# Mutating a minibinder against a Roseibium HPt domain-containing protein

The target is an HPt domain-containing protein from Roseibium.

Target sequence: MAQAKRAVSVAAKQAAPPVDLVQLATSTMGNRDLELQILQMFRTQSRDMLARLSRESDPGARKDLAHTLKGSARALGAAGVASACQSIEDALNRGEEPPLAALAQAVDEATVYIDSLVS

Starting minibinder: SENEEILKEAIKIAEDIVKFLADAIDLFSEEGGDGRDERLKERAKSLYKQIKDILKIFKKMAEEEKAKEDQ

This is the structural model for those sequences.
């Protein structure tokens, strides 16, 4: 019993949410409505930018898109999205195929999380 | 001071969110957008203004905190 409860608690702490709401609350003075609207904006931007990145053929333009989304993700505390964007930039800098599937998964995870906060 | 460091961090985060919203405005301002893009652009502009106002408050508070330390 105690071992299972501890394991669940540790797993919950280590399963950091896809968006860091503590970071966002700092910037909004705890205004929950403002936070939710910012999160909804990020959800839309990230999906639109992923779609653009997927259809863009110019490596320089692709790097610019990844760089912009990385900055947005860091501002929102969306570390998974930011990390996936960094991997895309790194691959493009090496002339390699960027790992778009990883970004798509990160964006989906953030989207599902944001959807769960919006009633 | 602890208060000053908290305000500096809040300012940094708010500045990053202002940049994010500016980028969102640019994204939704591109030629060929639809009514959804216009609505999203106006929403992003509203959020941009609200965060800018909060940033002004943080900067004023940080200036006041620094002035107390200089005494």
């Amino acid at each position: 019993m105690a071992q299972a409860k501890r394991a669940v608690s540790v797993a919950a702490k280590q399963a950091a949410p896809p968006v860091d709401l503590v970071q966002l609350a700092t910037s909004t003075m705890g205004n929950r409505d403002l936070e939710l609207q910012i999160l909804q904006m990020f959800r839309t931007q990230s999906r639109d930018m992923l779609a653009r990145l997927s259809r863009e053929s110019d490596p320089g333009a692709r790097k610019d898109l990844a760089h912009t989304l990385k900055g947005s993700a860091r501002a929102l505390g969306a570390a998974g999205v930011a990390s996936a964007c960094q991997s895309i930039e790194d691959a493009l800098n090496r002339g390699e195929e960027p790992p778009l599937a990883a970004l798509a998964q990160a964006v989906d995870e953030a989207t599902v999380y944001i959807d769960s906060l919006v009633s | 001071s602890e208060n000053e460091e908290i305000l500096k961090e809040a300012i940094k985060i708010a500045e990053d969110i202002v940049k994010f919203l500016a980028d969102a405005i640019d994204l939704f301002s591109e030629e060929g957008g639809d009514g959804r893009d216009e609505r999203l652009k106006e929403r992003a502009k509203s959020l941009y203004k609200q965060i800018k106002d909060i940033l002004k408050i943080f900067k004023k508070m940080a200036e006041e905190e620094k002035a107390k330390e200089d005494q």

All structures and effects on binding described here are computed predictions, not laboratory measurements.

## Step 1: L27A

The first change is L27A, and the binder's predicted hold on the target is much looser. Leu27, in the binder's first helix, rests against the target's Gln45 and Arg52, which alanine can hardly reach. Farther away, binder Ile17 picks up target Leu76, but binder Arg36 loses its salt bridge to target Asp48 and binder Ile13 leaves target Thr26. Shortening this side chain seems to unsettle more than its own patch, so the starting design remains the baseline.

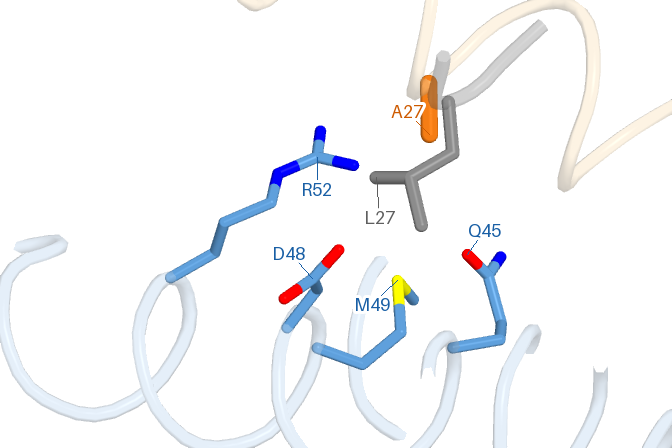
L27A beside target Gln45, Asp48, Met49 and Arg52, with the old side chain in gray, the new one in orange and target residues in blue. In every panel, a dashed line is a polar contact in that particular model; the text counts only contacts that most of the models share.

## Step 2: A10L

In the A10L variant, predicted recognition of the target is far poorer than in the baseline. Binder Ala10, in the first helix, only grazes target Thr26. With leucine there, the complex has no reliable placement. There may be too little room for a larger side chain, though the contacts cannot establish that. Alanine stays.

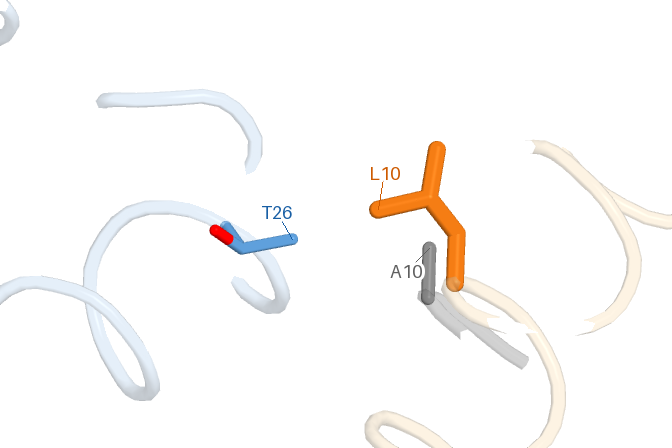
A10L near target Thr26.

## Step 3: L47F

L47F is predicted to be strongly unfavorable for binding. Leu47, in the binder's second helix, nestles against the target's Gln37, Ile38 and Met41, and the phenylalanine variant finds no convincing binding mode. A broad, rigid ring probably does not fit this spot, even though it is hydrophobic. The mutation is dropped.

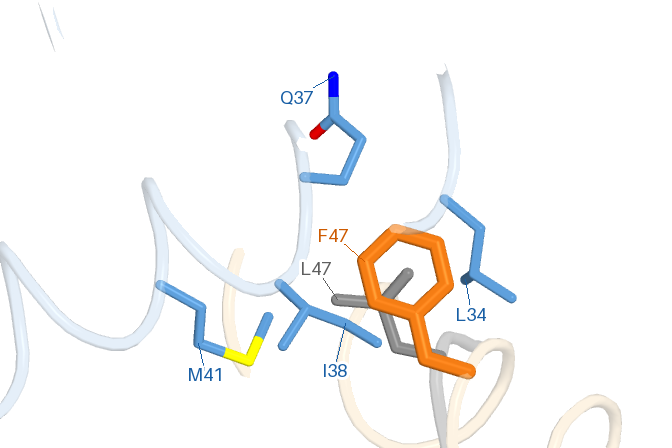
L47F among target Leu34, Gln37, Ile38 and Met41.

## Step 4: L47I

With L47I in place, predicted binding stays about level. Isoleucine keeps the target's Gln37 and Ile38 and trades Met41 for Leu34, while binder Leu40 comes away from target Thr44. Together with the phenylalanine result, this suggests that the site accepts different branching at leucine's size more readily than extra bulk. The baseline keeps Leu47.

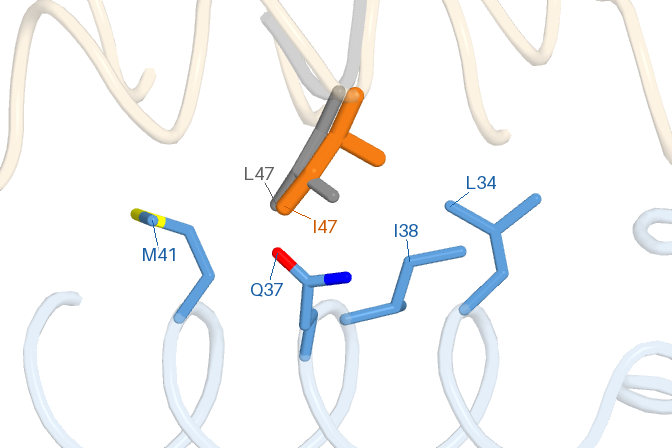
L47I among target Leu34, Gln37, Ile38 and Met41.

## Step 5: Q50Y+F58L

The double change Q50Y+F58L leaves the modelled hold on the target much looser. Both positions are in the binder's second helix. Tyr50 preserves glutamine's contact with target Leu34 and adds a hydrogen bond to target Asn31. Leu58, however, makes no lasting contact where phenylalanine lay against target Ser27 and Met29, and binder Leu40 again leaves target Thr44. Losing the ring at 58 is a plausible cause, but neither mutation is tested alone. Both are discarded.

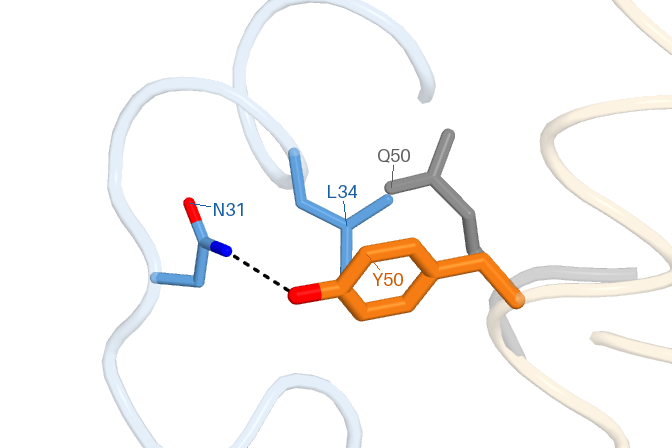
Q50Y beside target Asn31 and Leu34.

## Step 6: F58Y

The F58Y variant is predicted to recognize the target better than the baseline does. Tyrosine retains the ring's contact with Met29, in a target loop, and in place of packing against target Ser27 it hydrogen-bonds to the backbone of target Thr26. Binder Ile17 now reaches Ser27. The added hydroxyl probably anchors the ring without sacrificing its hydrophobic surface. F58Y becomes the baseline.

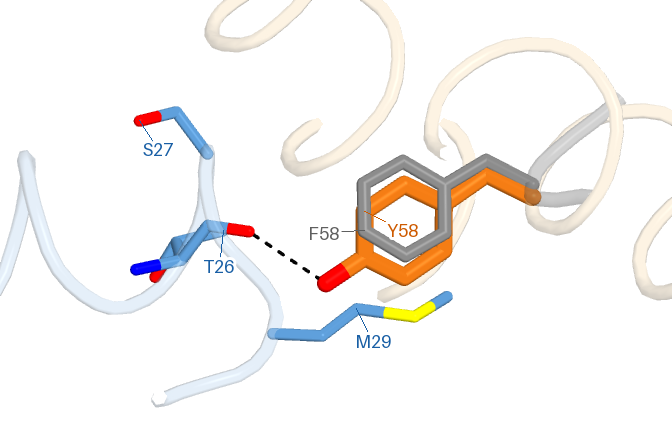
F58Y beside target Thr26, Ser27 and Met29.

## Step 7: I57L

I57L is essentially neutral for predicted binding. At this position in the binder's second helix, isoleucine and leucine both lean on target Met29. Methionine's flexible side chain can presumably accommodate either shape. The baseline retains Ile57.

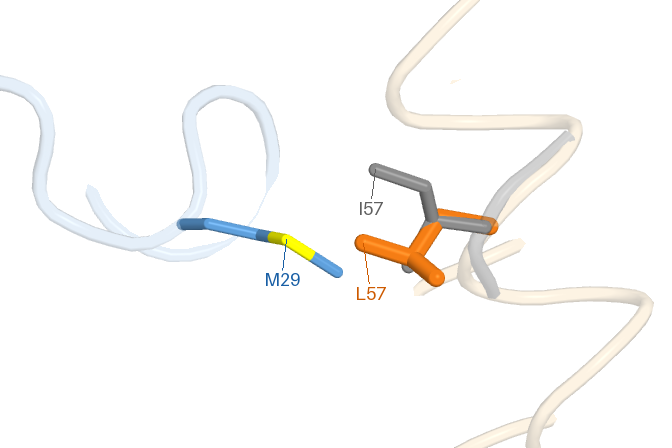
I57L beside target Met29.

## Step 8: F20Q+L27V

With F20Q+L27V in place, predicted binding falls sharply, and the binder cannot be positioned with confidence. In the baseline, Phe20 of the binder's first helix sits among the target's Met41, Phe42, Gln45, Ser72 and Leu76, while binder Leu27 meets target Gln45, Met49 and Arg52. Glutamine would put a polar amide into a largely hydrophobic pocket, and valine shortens a side chain already sensitive to truncation. Either could be responsible, and neither is kept.

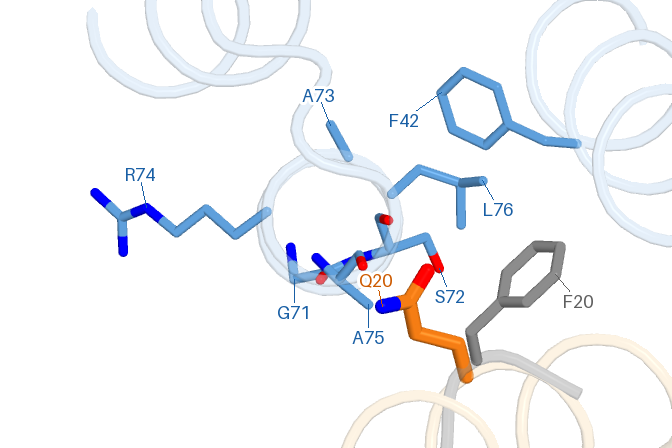
F20Q, with the variant superimposed on the earlier design's pose, near target Phe42, Ser72, Ala75 and Leu76.

## Step 9: E30A

The change to E30A makes the predicted hold neither tighter nor looser. Glu30, in the loop between the binder's helices, forms a salt bridge with target Arg52, whereas alanine has no persistent partner. The ion pair apparently contributes little, perhaps because water competes well for charges on a loop. Glu30 remains in the baseline.

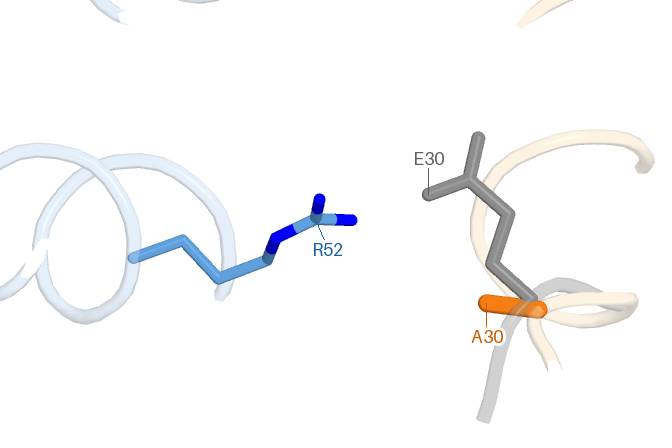
E30A near target Arg52.

## Step 10: E5A+I54V

In the E5A+I54V variant, modelled recognition is about equal to that of the baseline. Position 5, early in the binder's first helix, makes no sustained target contact as either residue. In the second helix, Val54 touches target Thr28 and Met29 just as isoleucine does. The interface is little altered, and the pair is not adopted.

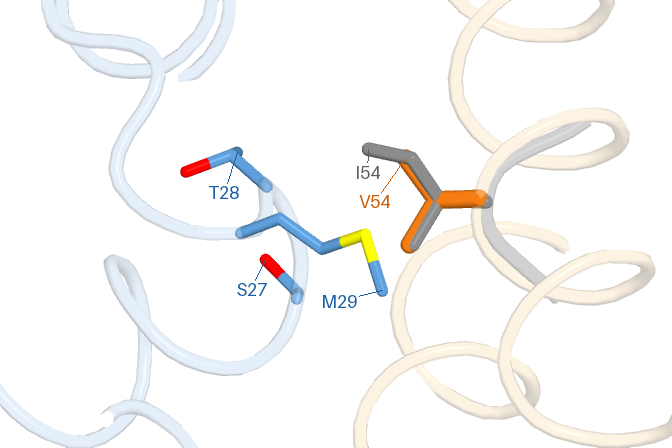
I54V, with the old binder superimposed on the new pose, beside target Ser27, Thr28 and Met29.

## Step 11: I54V

On its own, I54V is also predicted to be neutral for binding. Valine again holds the contacts with target Thr28 and Met29, so isoleucine's extra carbon seems dispensable. This also argues against two opposing effects having cancelled in the previous step. The baseline keeps Ile54.

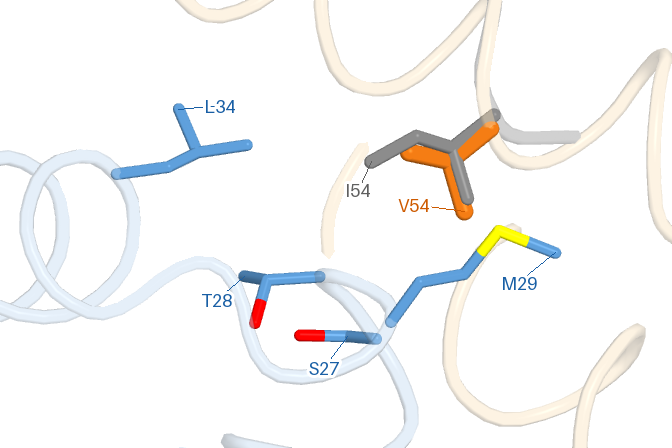
I54V beside target Ser27, Thr28, Met29 and Leu34.

## Step 12: A44R

With A44R in place, computed binding stays roughly level. This second-helix position touches target Met41 as either alanine or arginine, but its surroundings rearrange. Binder Leu21 gains Met41 as binder Ala24 and Arg43 lose it, and binder Phe20 reaches target Ile38. At target Asp48, binder Leu27 makes contact while the salt bridge from binder Arg36 disappears. The gains and losses appear to balance, and Ala44 stays.

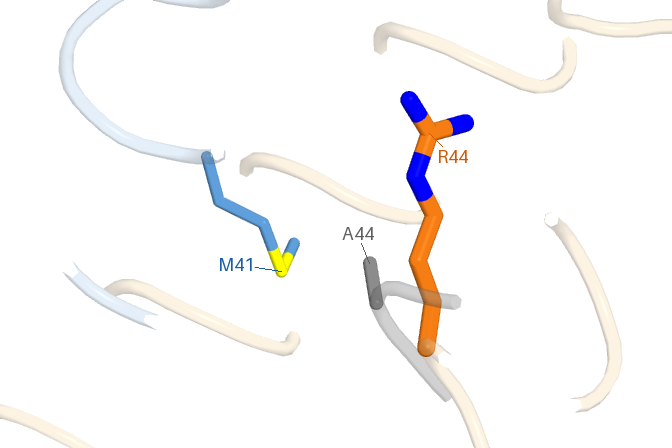
A44R beside target Met41.

## Step 13: D23L+L27I

Changing the first helix by D23L+L27I loosens the predicted hold on the target. Binder Leu23 contacts target Thr68 as aspartate did. Binder Ile27 keeps target Gln45 and Met49 but loses Arg52, possibly because branching nearer the backbone limits its reach. That would fit the other replacements of Leu27, although removing the charge at binder position 23 may also matter. The baseline is unchanged.

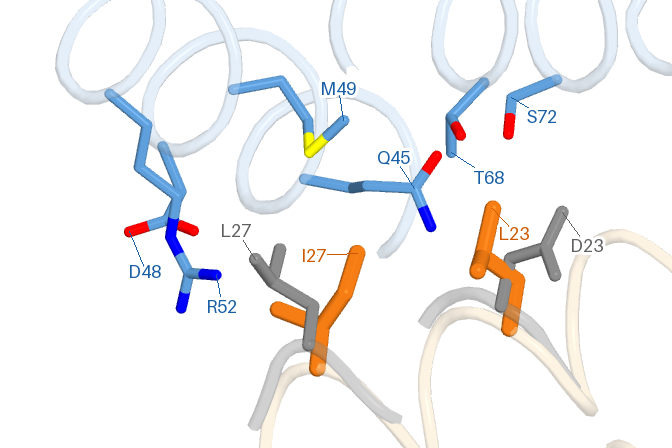
L27I and D23L among target Gln45, Asp48, Met49, Arg52, Thr68 and Ser72.

## Step 14: I13R+F28Y

In the I13R+F28Y variant, predicted recognition improves over the baseline. Both mutations lie in the binder's first helix. Arg13 keeps isoleucine's contacts with target Gln23, Thr26 and Ser27 and adds a backbone hydrogen bond to Ser27. Binder residue 28 moves from target Met41 and Thr44 to Asp48, which tyrosine both lies against and hydrogen-bonds, as suits a hydroxyl meeting a carboxylate.

Some packing is lost: binder Leu27 leaves target Gln45 and Met49, and binder Leu47 leaves target Met41. The new hydrogen bonds may outweigh this, but the credit cannot be divided between the mutations. Both enter the baseline alongside F58Y.

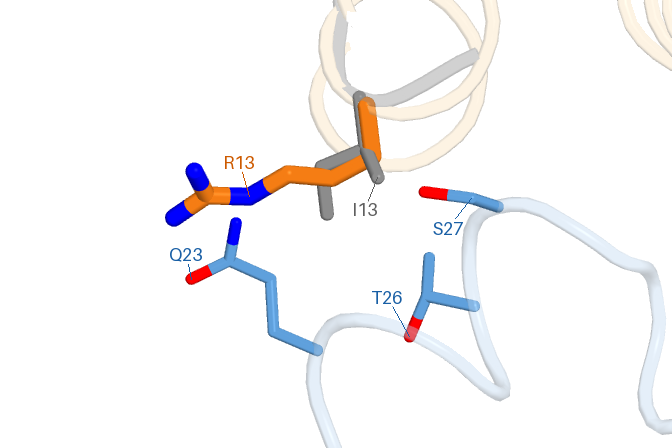
I13R beside target Gln23, Thr26 and Ser27.

## Step 15: R13L

R13L is neutral for modelled binding. Leucine reproduces arginine's contacts with target Gln23, Thr26 and Ser27, including the backbone hydrogen bond, so the positive charge appears unnecessary. This hints that Tyr28 matters in the previous gain, but does not prove it, since F28Y is never tested with the original Ile13. Arg13 is retained.

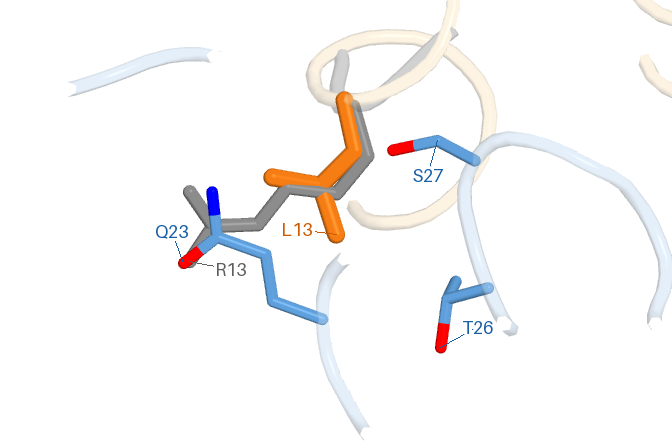
R13L beside target Gln23, Thr26 and Ser27.

## Step 16: F20M

With F20M in place, predicted binding holds about level. Methionine keeps the target's Met41, Phe42, Ser72 and Leu76 but gives up Ile38 and Gln45, and binder Leu27 regains Gln45. The pocket seems to need a sizeable hydrophobic occupant, not necessarily an aromatic one. Phe20 stays in the baseline.

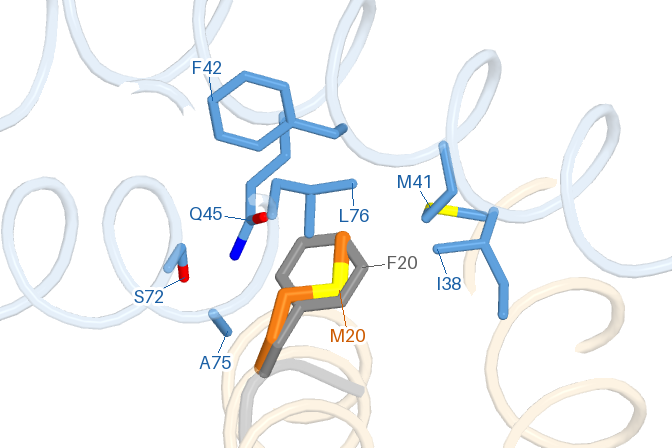
F20M among target Ile38, Met41, Phe42, Gln45, Ser72, Ala75 and Leu76.

## Step 17: I57Y

The change to I57Y neither tightens nor loosens the predicted hold. Tyrosine rests on target Met29, as isoleucine and leucine do, and its hydroxyl finds no partner on the target. The position is probably open enough to take a ring without benefiting from it. Ile57 is kept.

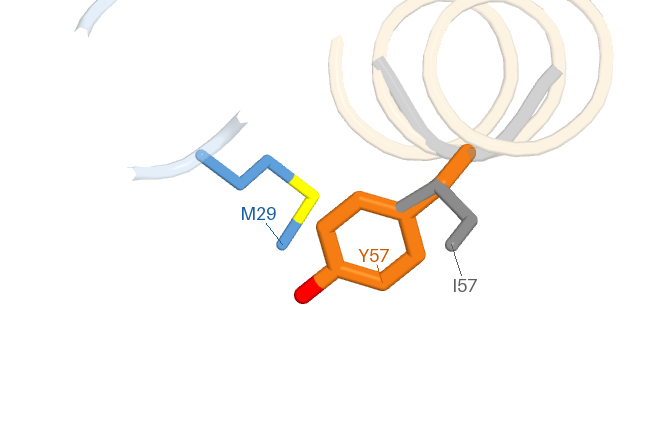
I57Y beside target Met29.

## Step 18: I51V

The I51V variant is predicted to recognize the target about as well as the baseline. Ile51, in the binder's second helix, touches target Thr28, Leu34 and Ile38, while valine reaches only Leu34. The contacts do not explain why this loss costs so little. The mutation is not carried forward.

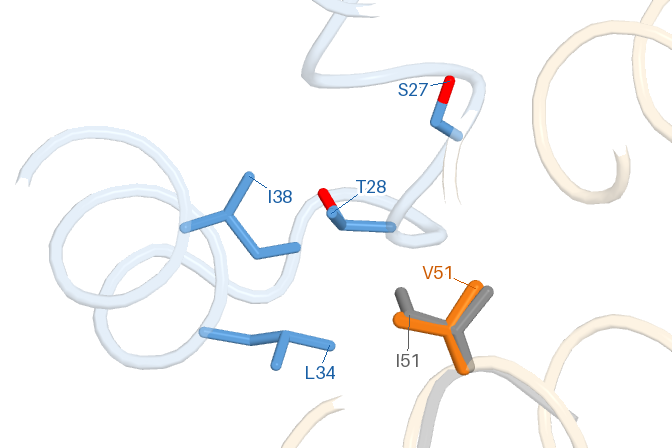
I51V among target Ser27, Thr28, Leu34 and Ile38.

## The resulting design

The best design overall is I13R+F28Y+F58Y, from step 14. It is predicted to bind far better than the starting design, and its interface is modelled with confidence.

Final sequence: SENEEILKEAIKRAEDIVKFLADAIDLYSEEGGDGRDERLKERAKSLYKQIKDILKIYKKMAEEEKAKEDQ

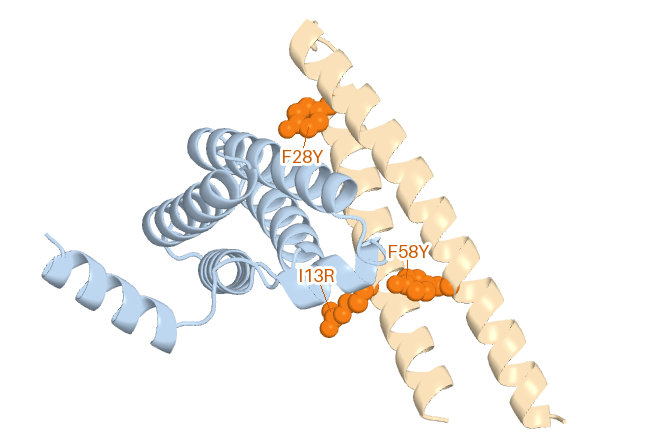
The whole final complex, with the target in pale blue, the binder in pale orange and the side chains that differ from the start as orange spheres.

## What this target wants from a binder

The predictions favor a hydrophobic center with hydrogen-bonding tyrosines on either side. Binder position 20 takes phenylalanine or methionine in the pocket lined by target Met41, Phe42, Ser72 and Leu76. Position 47 takes leucine or isoleucine against target Gln37 and Ile38, and position 27 does best as leucine, reaching target Arg52. Binder Tyr58, lying on target Met29 and bonding to the Thr26 backbone, gives the one gain traceable to a single mutation. Binder Tyr28, paired with target Asp48, is also favored, though it arrives together with Arg13.

Other binder positions are more permissive. Arginine and leucine serve equally at 13, valine suffices at 51 or 54, leucine or tyrosine can fill 57, arginine fits at 44, and the Glu30 salt bridge is optional.

The predictions argue against leucine at binder position 10, phenylalanine at 47 and alanine at 27. They also disfavor Q50Y+F58L, F20Q+L27V and D23L+L27I, where the likeliest, though unisolated, liabilities are losing the ring at 58, burying a polar group at 20 and reducing the reach of 27.